User: The target is topoisomerase II from Gammaproteobacteria.

Target sequence: MKQFHFSISLTPQEFKLAYSGSVKHVIVLTDEGSRVQIPVMRLQPFLLPNGVFGRFRLIIDHNNKFVRLERL

Starting nanobody, numbered sequentially: EVQLVESGGGLVQPGGSLTLSCAASGSTSGIYMMAWYRQAPGKKRELVAGIFGIDRISYADSVKGRFTISRDNAKNSVYLQMNSLRAEDTAVYYCAVAVNIFRGDDHWGQGTLVTVSS

Modelled complex:
């Protein structure tokens, strides 16, 4: 399993733009200095009235397939 | 295109202080992240401190309470105040900015060396 750590700061308007189908994912720069691509649908459970924000951990398998996304 | 210039590195004794500066120029509209990373010899690069969105700040656990990140939006600059420096803080420090979360548009400085040694 591989792990990536990063911050997300999306306003409700930015999340709505991404979720509306014009953009299917966000691309974040991780604490490790790499880029990871996160489908916007994986962020929806963390959406609050103020948007999606906080510290996150992405866990993927050795084939780079999604395992889970955790808020820290 | 975005260009980044880091400055402020150097040699300092344990317990000392340094301030790092990073000035961004060029196509800087839409910056959503300004951050400092560091890489020590033989180690993986790691986030030290970052400003995300308007004012959300994150620090690595190892620097909390000792380092302070700040920005000057008029100058498109980010600063890292490093206090109570330890030998383990010795690394090349890199400024990084990200301009568009939907396209993965990130830019990196060339690095400034910080050495903490007696």
């Amino acid at each position: 399993m591989k792990q990536f750590h990063f911050s997300i700061s999306l306003t409700p308007q930015e999340f709505k733009l991404a979720y509306s189908g014009s953009v299917k994912h966000v691309i974040v720069l991780t604490d490790e200095g790499s880029r990871v691509q996160i489908p916007v649908m994986r962020l929806q459970p963390f959406l609050l009235p103020n948007g999606v924000f906080g510290r996150f951990r992405l866990i993927i398998d050795h084939n780079n397939k999604f395992v889970r996304l955790e808020r820290l | 295109e975005v260009q980044l210039v880091e400055s402020g590195g150097g040699l300092v004794q344990p317990g000392g202080s340094l301030t790092l500066s990073c000035a961004a120029s060029g196509s800087t509209s839409g910056i959503y992240m300004m951050a400092w990373y560091r890489q020590a010899p033989g180690k993986k690069r790691e986030l030290v401190a970052g400003i995300f969105g308007i004012d959300r700040i994150s620090y690595a656990d190892s620097v909390k309470g000792r380092f302070t990140i700040s920005r000057d939006n008029a100058k498109n600059s980010v600063y890292l105040q490093m206090n109570s420096l330890r030998a383990e803080d010795t690394a090349v420090y890199y400024c990084a900015v990200a301009v568009n979360i939907f396209r993965g548009d990130d830019h990196w400085g060339q690095g400034t060396l910080v050495t903490v040694s007696s």

All structures and binding effects here are computed, with nothing measured in an assay. What does M33→Y in the binder's CDR1 do?

Model: M33 rests against target L29. The replacement is predicted to leave binding about the same. Tyrosine keeps that contact, so either side chain seems to serve, and new contacts from binder F52 to target I8 and S9 bring no clear benefit. The starting design remains the reference, the best so far.

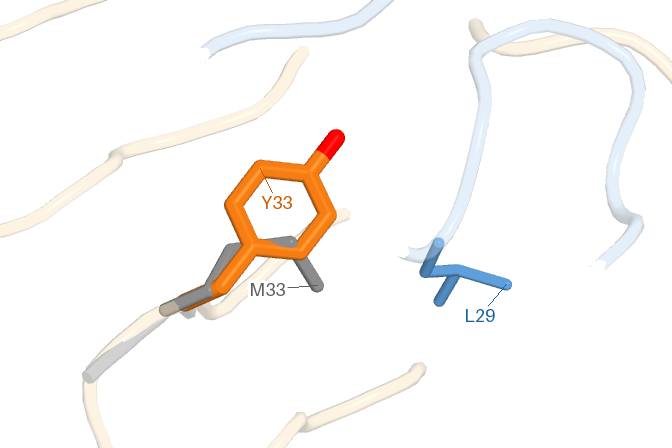
M33→Y beside target L29, with the old side chain gray, the new one orange and target residues blue. Each close-up shows one of several predicted models, with close polar atoms joined by dashes; only those that persist from model to model count as bonds in the text.

User: What about Y32→V next door?

Model: Binder Y32 only grazes target I27, V28 and L29. Valine is predicted to diminish binding sharply. This candidate has no reliable bound arrangement, and such light contacts do not explain why. The ring may help shape the binder's loops.

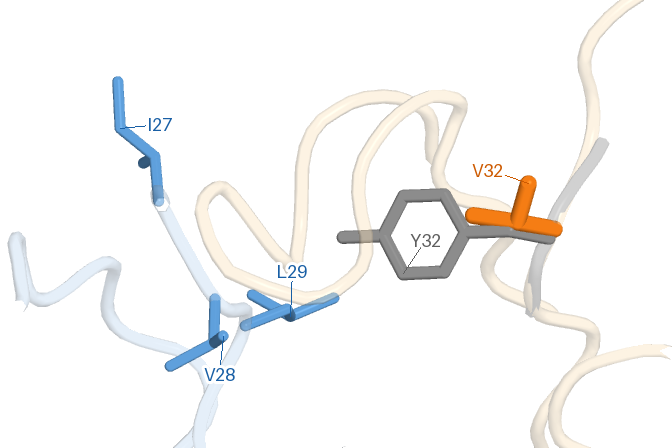
Y32→V laid onto the earlier pose, near target I27, V28 and L29.

User: And F102→Y in CDR3?

Model: Binder F102 lies against target A18, V23 and V26. Predicted binding is essentially unchanged. Tyrosine trades V26 for target L17, while binder Y37 loses target G33. This hydrophobic patch appears to accept either ring, and the reference keeps phenylalanine.

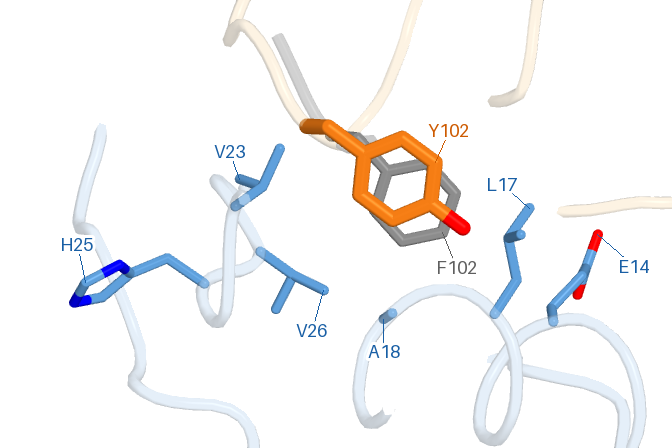
F102→Y among target L17, A18, V23 and V26.

User: How does S58→G in CDR2 fare?

Model: Binder S58 brushes target S7 and R55. Glycine is predicted to diminish binding greatly, and no dependable pose emerges. Its added flexibility may unsettle this end of CDR2.

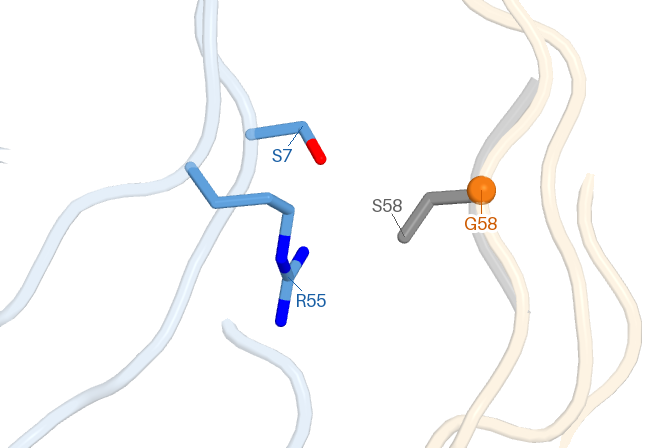
S58→G laid onto the earlier pose, near target S7 and R55.

User: What happens with R56→L?

Model: Binder R56, also in CDR2, leans on target F53. The replacement is predicted to boost binding. Leucine settles against target S9 and G54, and binder Y32 gains a hydrogen bond to the S9 backbone. A shorter, uncharged side chain probably seats the loops better along that strand. This candidate becomes the reference.

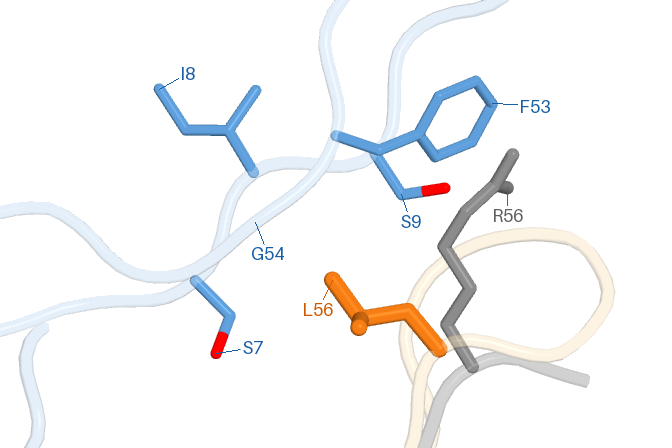
R56→L with target S9, F53 and G54.

User: What does G53→N do in the same loop?

Model: Binder G53 just reaches target S9. Asparagine is predicted to diminish binding severely. It forms a hydrogen bond with S9, but binder Y32 loses its bond to that residue and L56 loses its packing there. A side chain here seems to displace more useful neighbours.

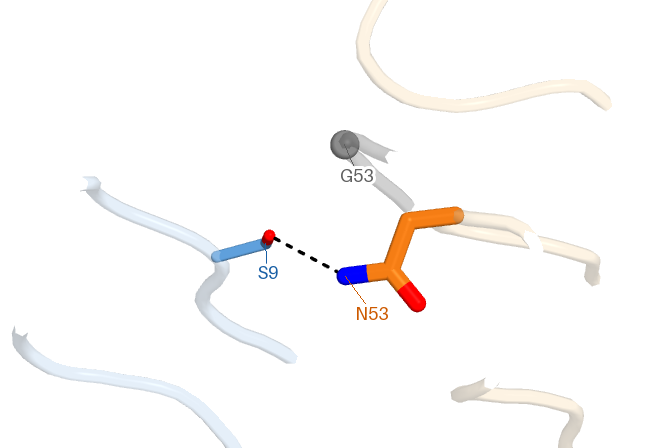
G53→N beside target S9.

User: And S58→F?

Model: Binder S58 has only glancing contact with target S7 and R55. The prediction is greatly diminished binding, with no trustworthy pose. The rigid ring may not fit here, although there are no reliable contacts to confirm that.

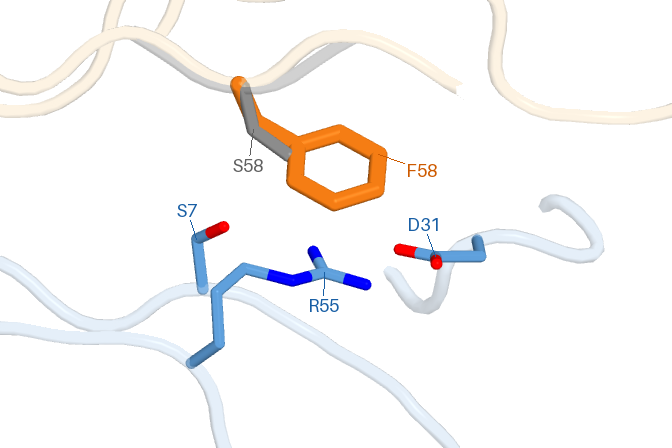
S58→F laid onto the earlier pose, near target S7, D31 and R55.

User: How about Y32→F?

Model: In the reference, binder Y32 touches target S9 and hydrogen-bonds to its backbone. Removing the hydroxyl is predicted to diminish binding. Phenylalanine makes no lasting target contact, and binder I101 loses target V28. The hydroxyl likely tethers the ring to the strand.

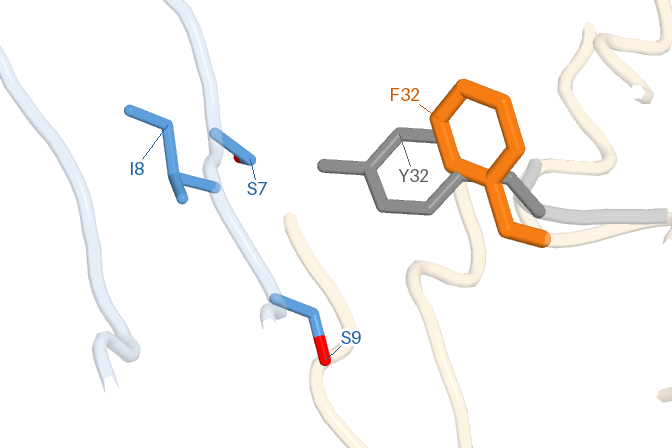
Y32→F near target S7, I8 and S9.

User: What comes of F52→S in CDR2?

Model: Binder F52 sits against target S7, and its backbone hydrogen-bonds to S9. With serine, binding is predicted to diminish steeply. The binder cannot be placed with confidence, which suggests that the ring's broad surface helps seat CDR2.

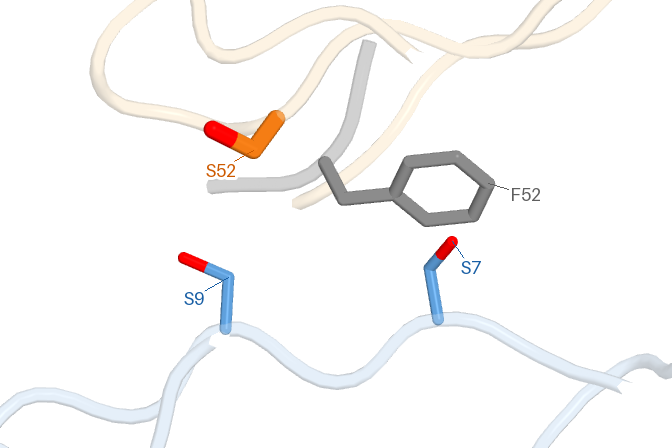
F52→S laid onto the earlier pose, near target S7 and S9.

User: And F52→Y?

Model: Binder F52 starts from the same contacts with target S7 and S9. Tyrosine is predicted to boost binding. It keeps the S7 packing, though not the S9 bond. In the binder's framework, Y37 trades target L29 for E32, and R45 gains hydrogen bonds to the backbone of target E32 and G33. The benefit may come from a small shift of the whole binder. Y52 joins L56 in the reference.

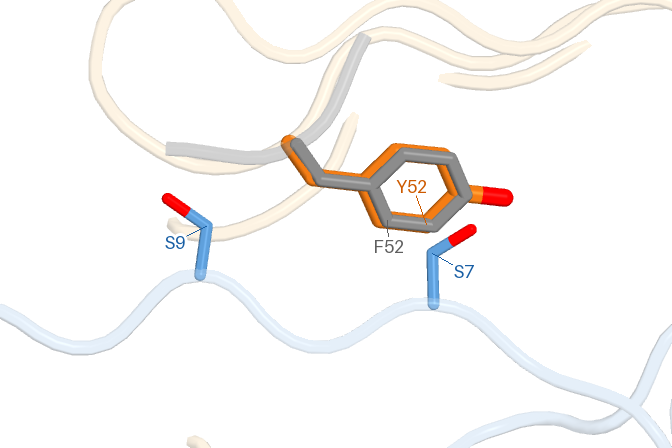
F52→Y beside target S7 and S9.

User: What does Y52→Q do?

Model: Binder Y52 rests on target S7. This candidate is predicted to diminish binding sharply. Glutamine touches target S7, I8 and S9 and bonds to the S7 backbone, but binder Y32 leaves S9 for the backbone of target I27, and Y37 returns from target E32 to L29. Taken with serine, this suggests that extra polar contacts cannot stand in for an aromatic ring here.

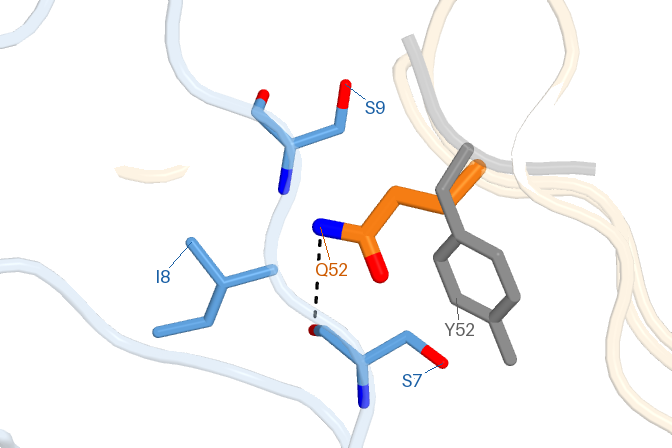
Y52→Q with target S7, I8 and S9.

User: What about I101→S in CDR3?

Model: Binder I101 nestles among target L10, V26 and V28, with a backbone-to-backbone hydrogen bond to I27. Serine is predicted to diminish binding. It exchanges all of these for a hydrogen bond to target E14, and among other shifts binder F102 loses target V23. A small polar residue probably leaves the hydrophobic patch poorly covered.

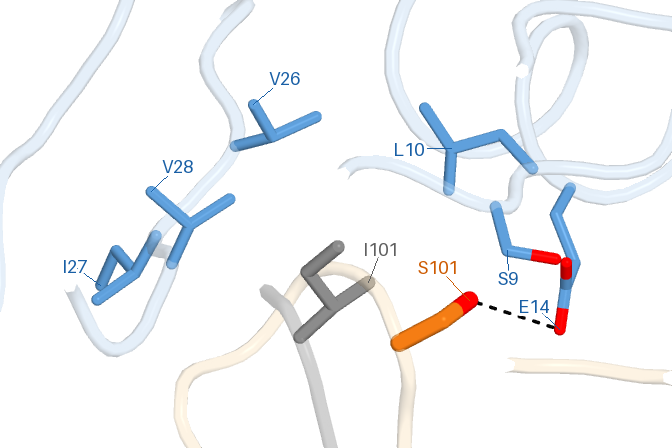
I101→S among target L10, E14, V26, I27 and V28.

User: How does G53→N behave in the current reference?

Model: Binder G53 still only skims target S9. The replacement is predicted to diminish binding, by a smaller margin than before. The asparagine's backbone bonds to S9, while binder Y32 moves from S9 to target I27 and binder R45 loses its bond to target G33. In both settings, disturbing Y32 is a plausible cost.

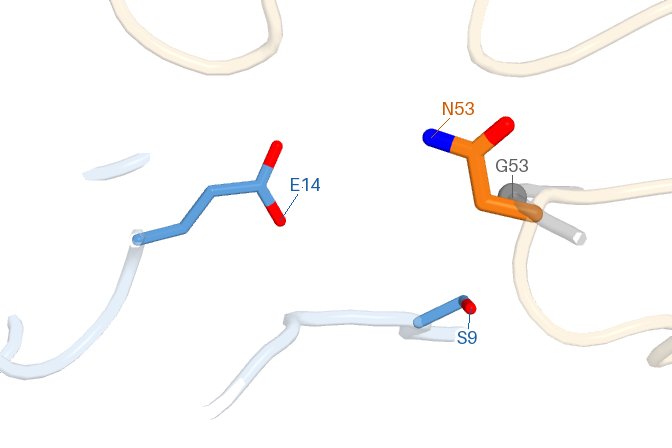
G53→N near target S9 and E14.

User: And A98→L in CDR3?

Model: Binder A98 has no persistent contact with the target. A boost in binding is predicted. Leucine lightly touches target I27 and V28, while binder Y32 loses its packing on target S9 and R45 its bond to target G33. These contacts hardly explain the gain, though leucine may fill space that supports CDR3. L98 is carried into the reference.

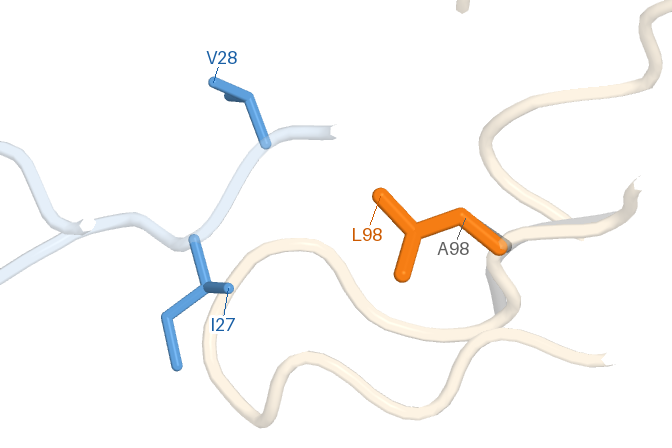
A98→L beside target I27 and V28.

User: What happens with L56→I?

Model: Binder L56 lies against target S9 and G54. Isoleucine is predicted to diminish binding. It keeps S9 but swaps G54 for target F53, while binder Y32 and F102 add packing on target S9 and L17, respectively. Branching nearer the backbone may suit this spot less well.

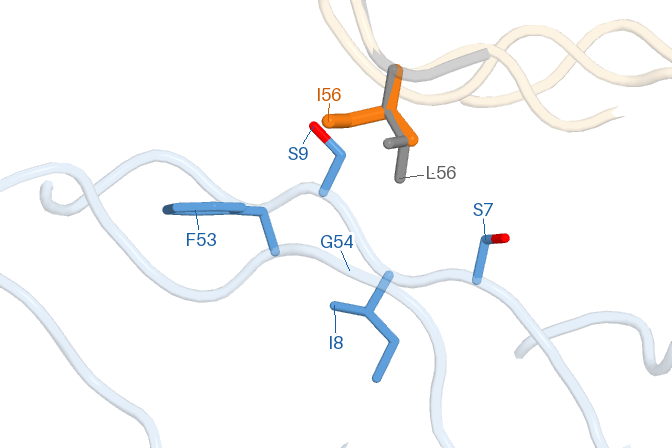
L56→I with target S9, F53 and G54.

User: And L56→V?

Model: Binder L56 again starts on target S9 and G54. Predicted binding diminishes with valine. It retains only S9, which binder Y32 now also presses against. Both isoleucine and valine lose G54, so leucine's reach toward it probably matters.

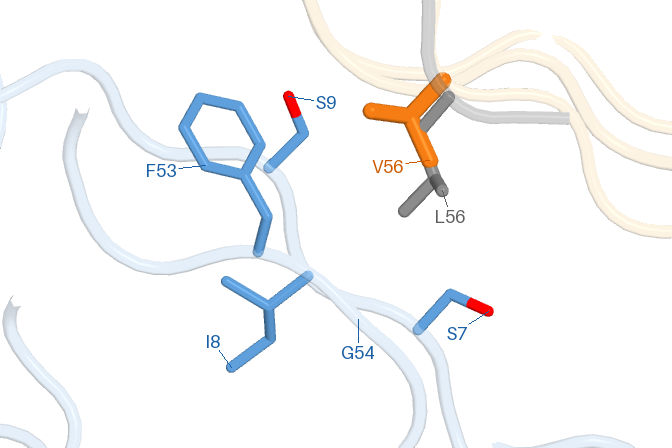
L56→V with target S9, F53 and G54.

User: How does S58→Q fare?

Model: Binder S58 sits at the fringe of target S7 and R55. Binding is predicted to hold about level, so the reference keeps serine. Glutamine lies against R55 without clear gain. Set beside glycine and phenylalanine, it suggests that this position prefers a polar side chain and tolerates extra length.

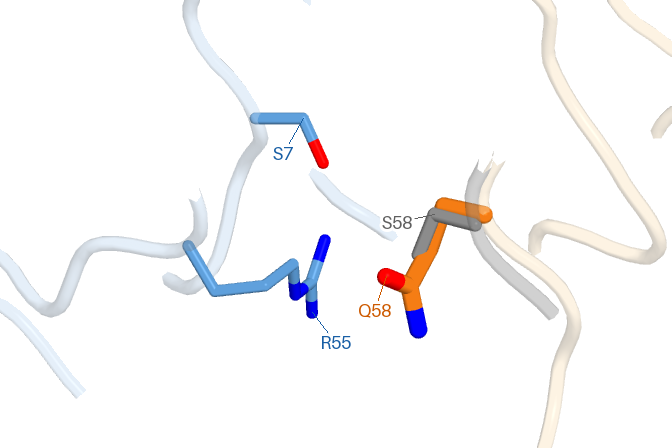
S58→Q near target S7 and R55.

User: What about I101→F?

Model: Binder I101 contacts target L10, V26 and V28 and pairs with the I27 backbone. Phenylalanine is predicted to diminish binding. It preserves the backbone bond but trades V28 for target E14. Binder F102 also loses target V26, while its backbone gains a bond to target H25. The ring seems too bulky for a space that serine underfills.

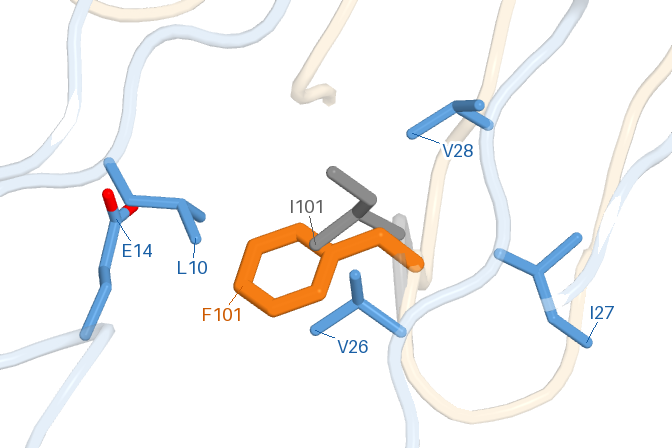
I101→F among target L10, E14, V26, I27 and V28.

User: Which candidate is best overall?

Model: It is the one carrying R56→L, F52→Y and A98→L. Together these replacements are predicted to boost binding greatly over the start, and the interface is modelled with confidence.

Its sequence: EVQLVESGGGLVQPGGSLTLSCAASGSTSGIYMMAWYRQAPGKKRELVAGIYGIDLISYADSVKGRFTISRDNAKNSVYLQMNSLRAEDTAVYYCAVLVNIFRGDDHWGQGTLVTVSS

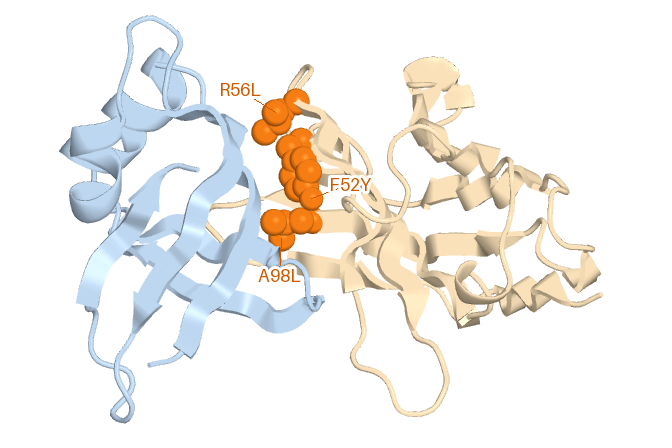
The final complex, target pale blue and binder pale orange, with side chains that differ from the start as orange spheres.

User: What does this target want from a binder?

Model: The predictions favor three areas of contact. In CDR3, they favor isoleucine at 101 against target L10, V26 and V28, with its backbone paired to I27. Beside it belong phenylalanine or tyrosine at 102 and leucine at 98.

Along the target strand from S7 to S9, they favor binder Y32 for its hydrogen bond, an aromatic ring at 52, preferably tyrosine, and leucine at 56 reaching target G54.

Around target L29 to G33, the binder uses M33, where tyrosine also serves, and framework residues Y37, R45, L47 and W108. Salt bridges join binder K44 to target E32 and binder D106 to target R35. Apart from M33, this group is not varied, so its importance rests on modelled contacts alone.

In the binder, the predictions argue against valine or phenylalanine at 32, serine or glutamine at 52, isoleucine or valine at 56, and serine or phenylalanine at 101. They favor glycine over asparagine at 53, and a polar residue at 58 over glycine or a bulky ring.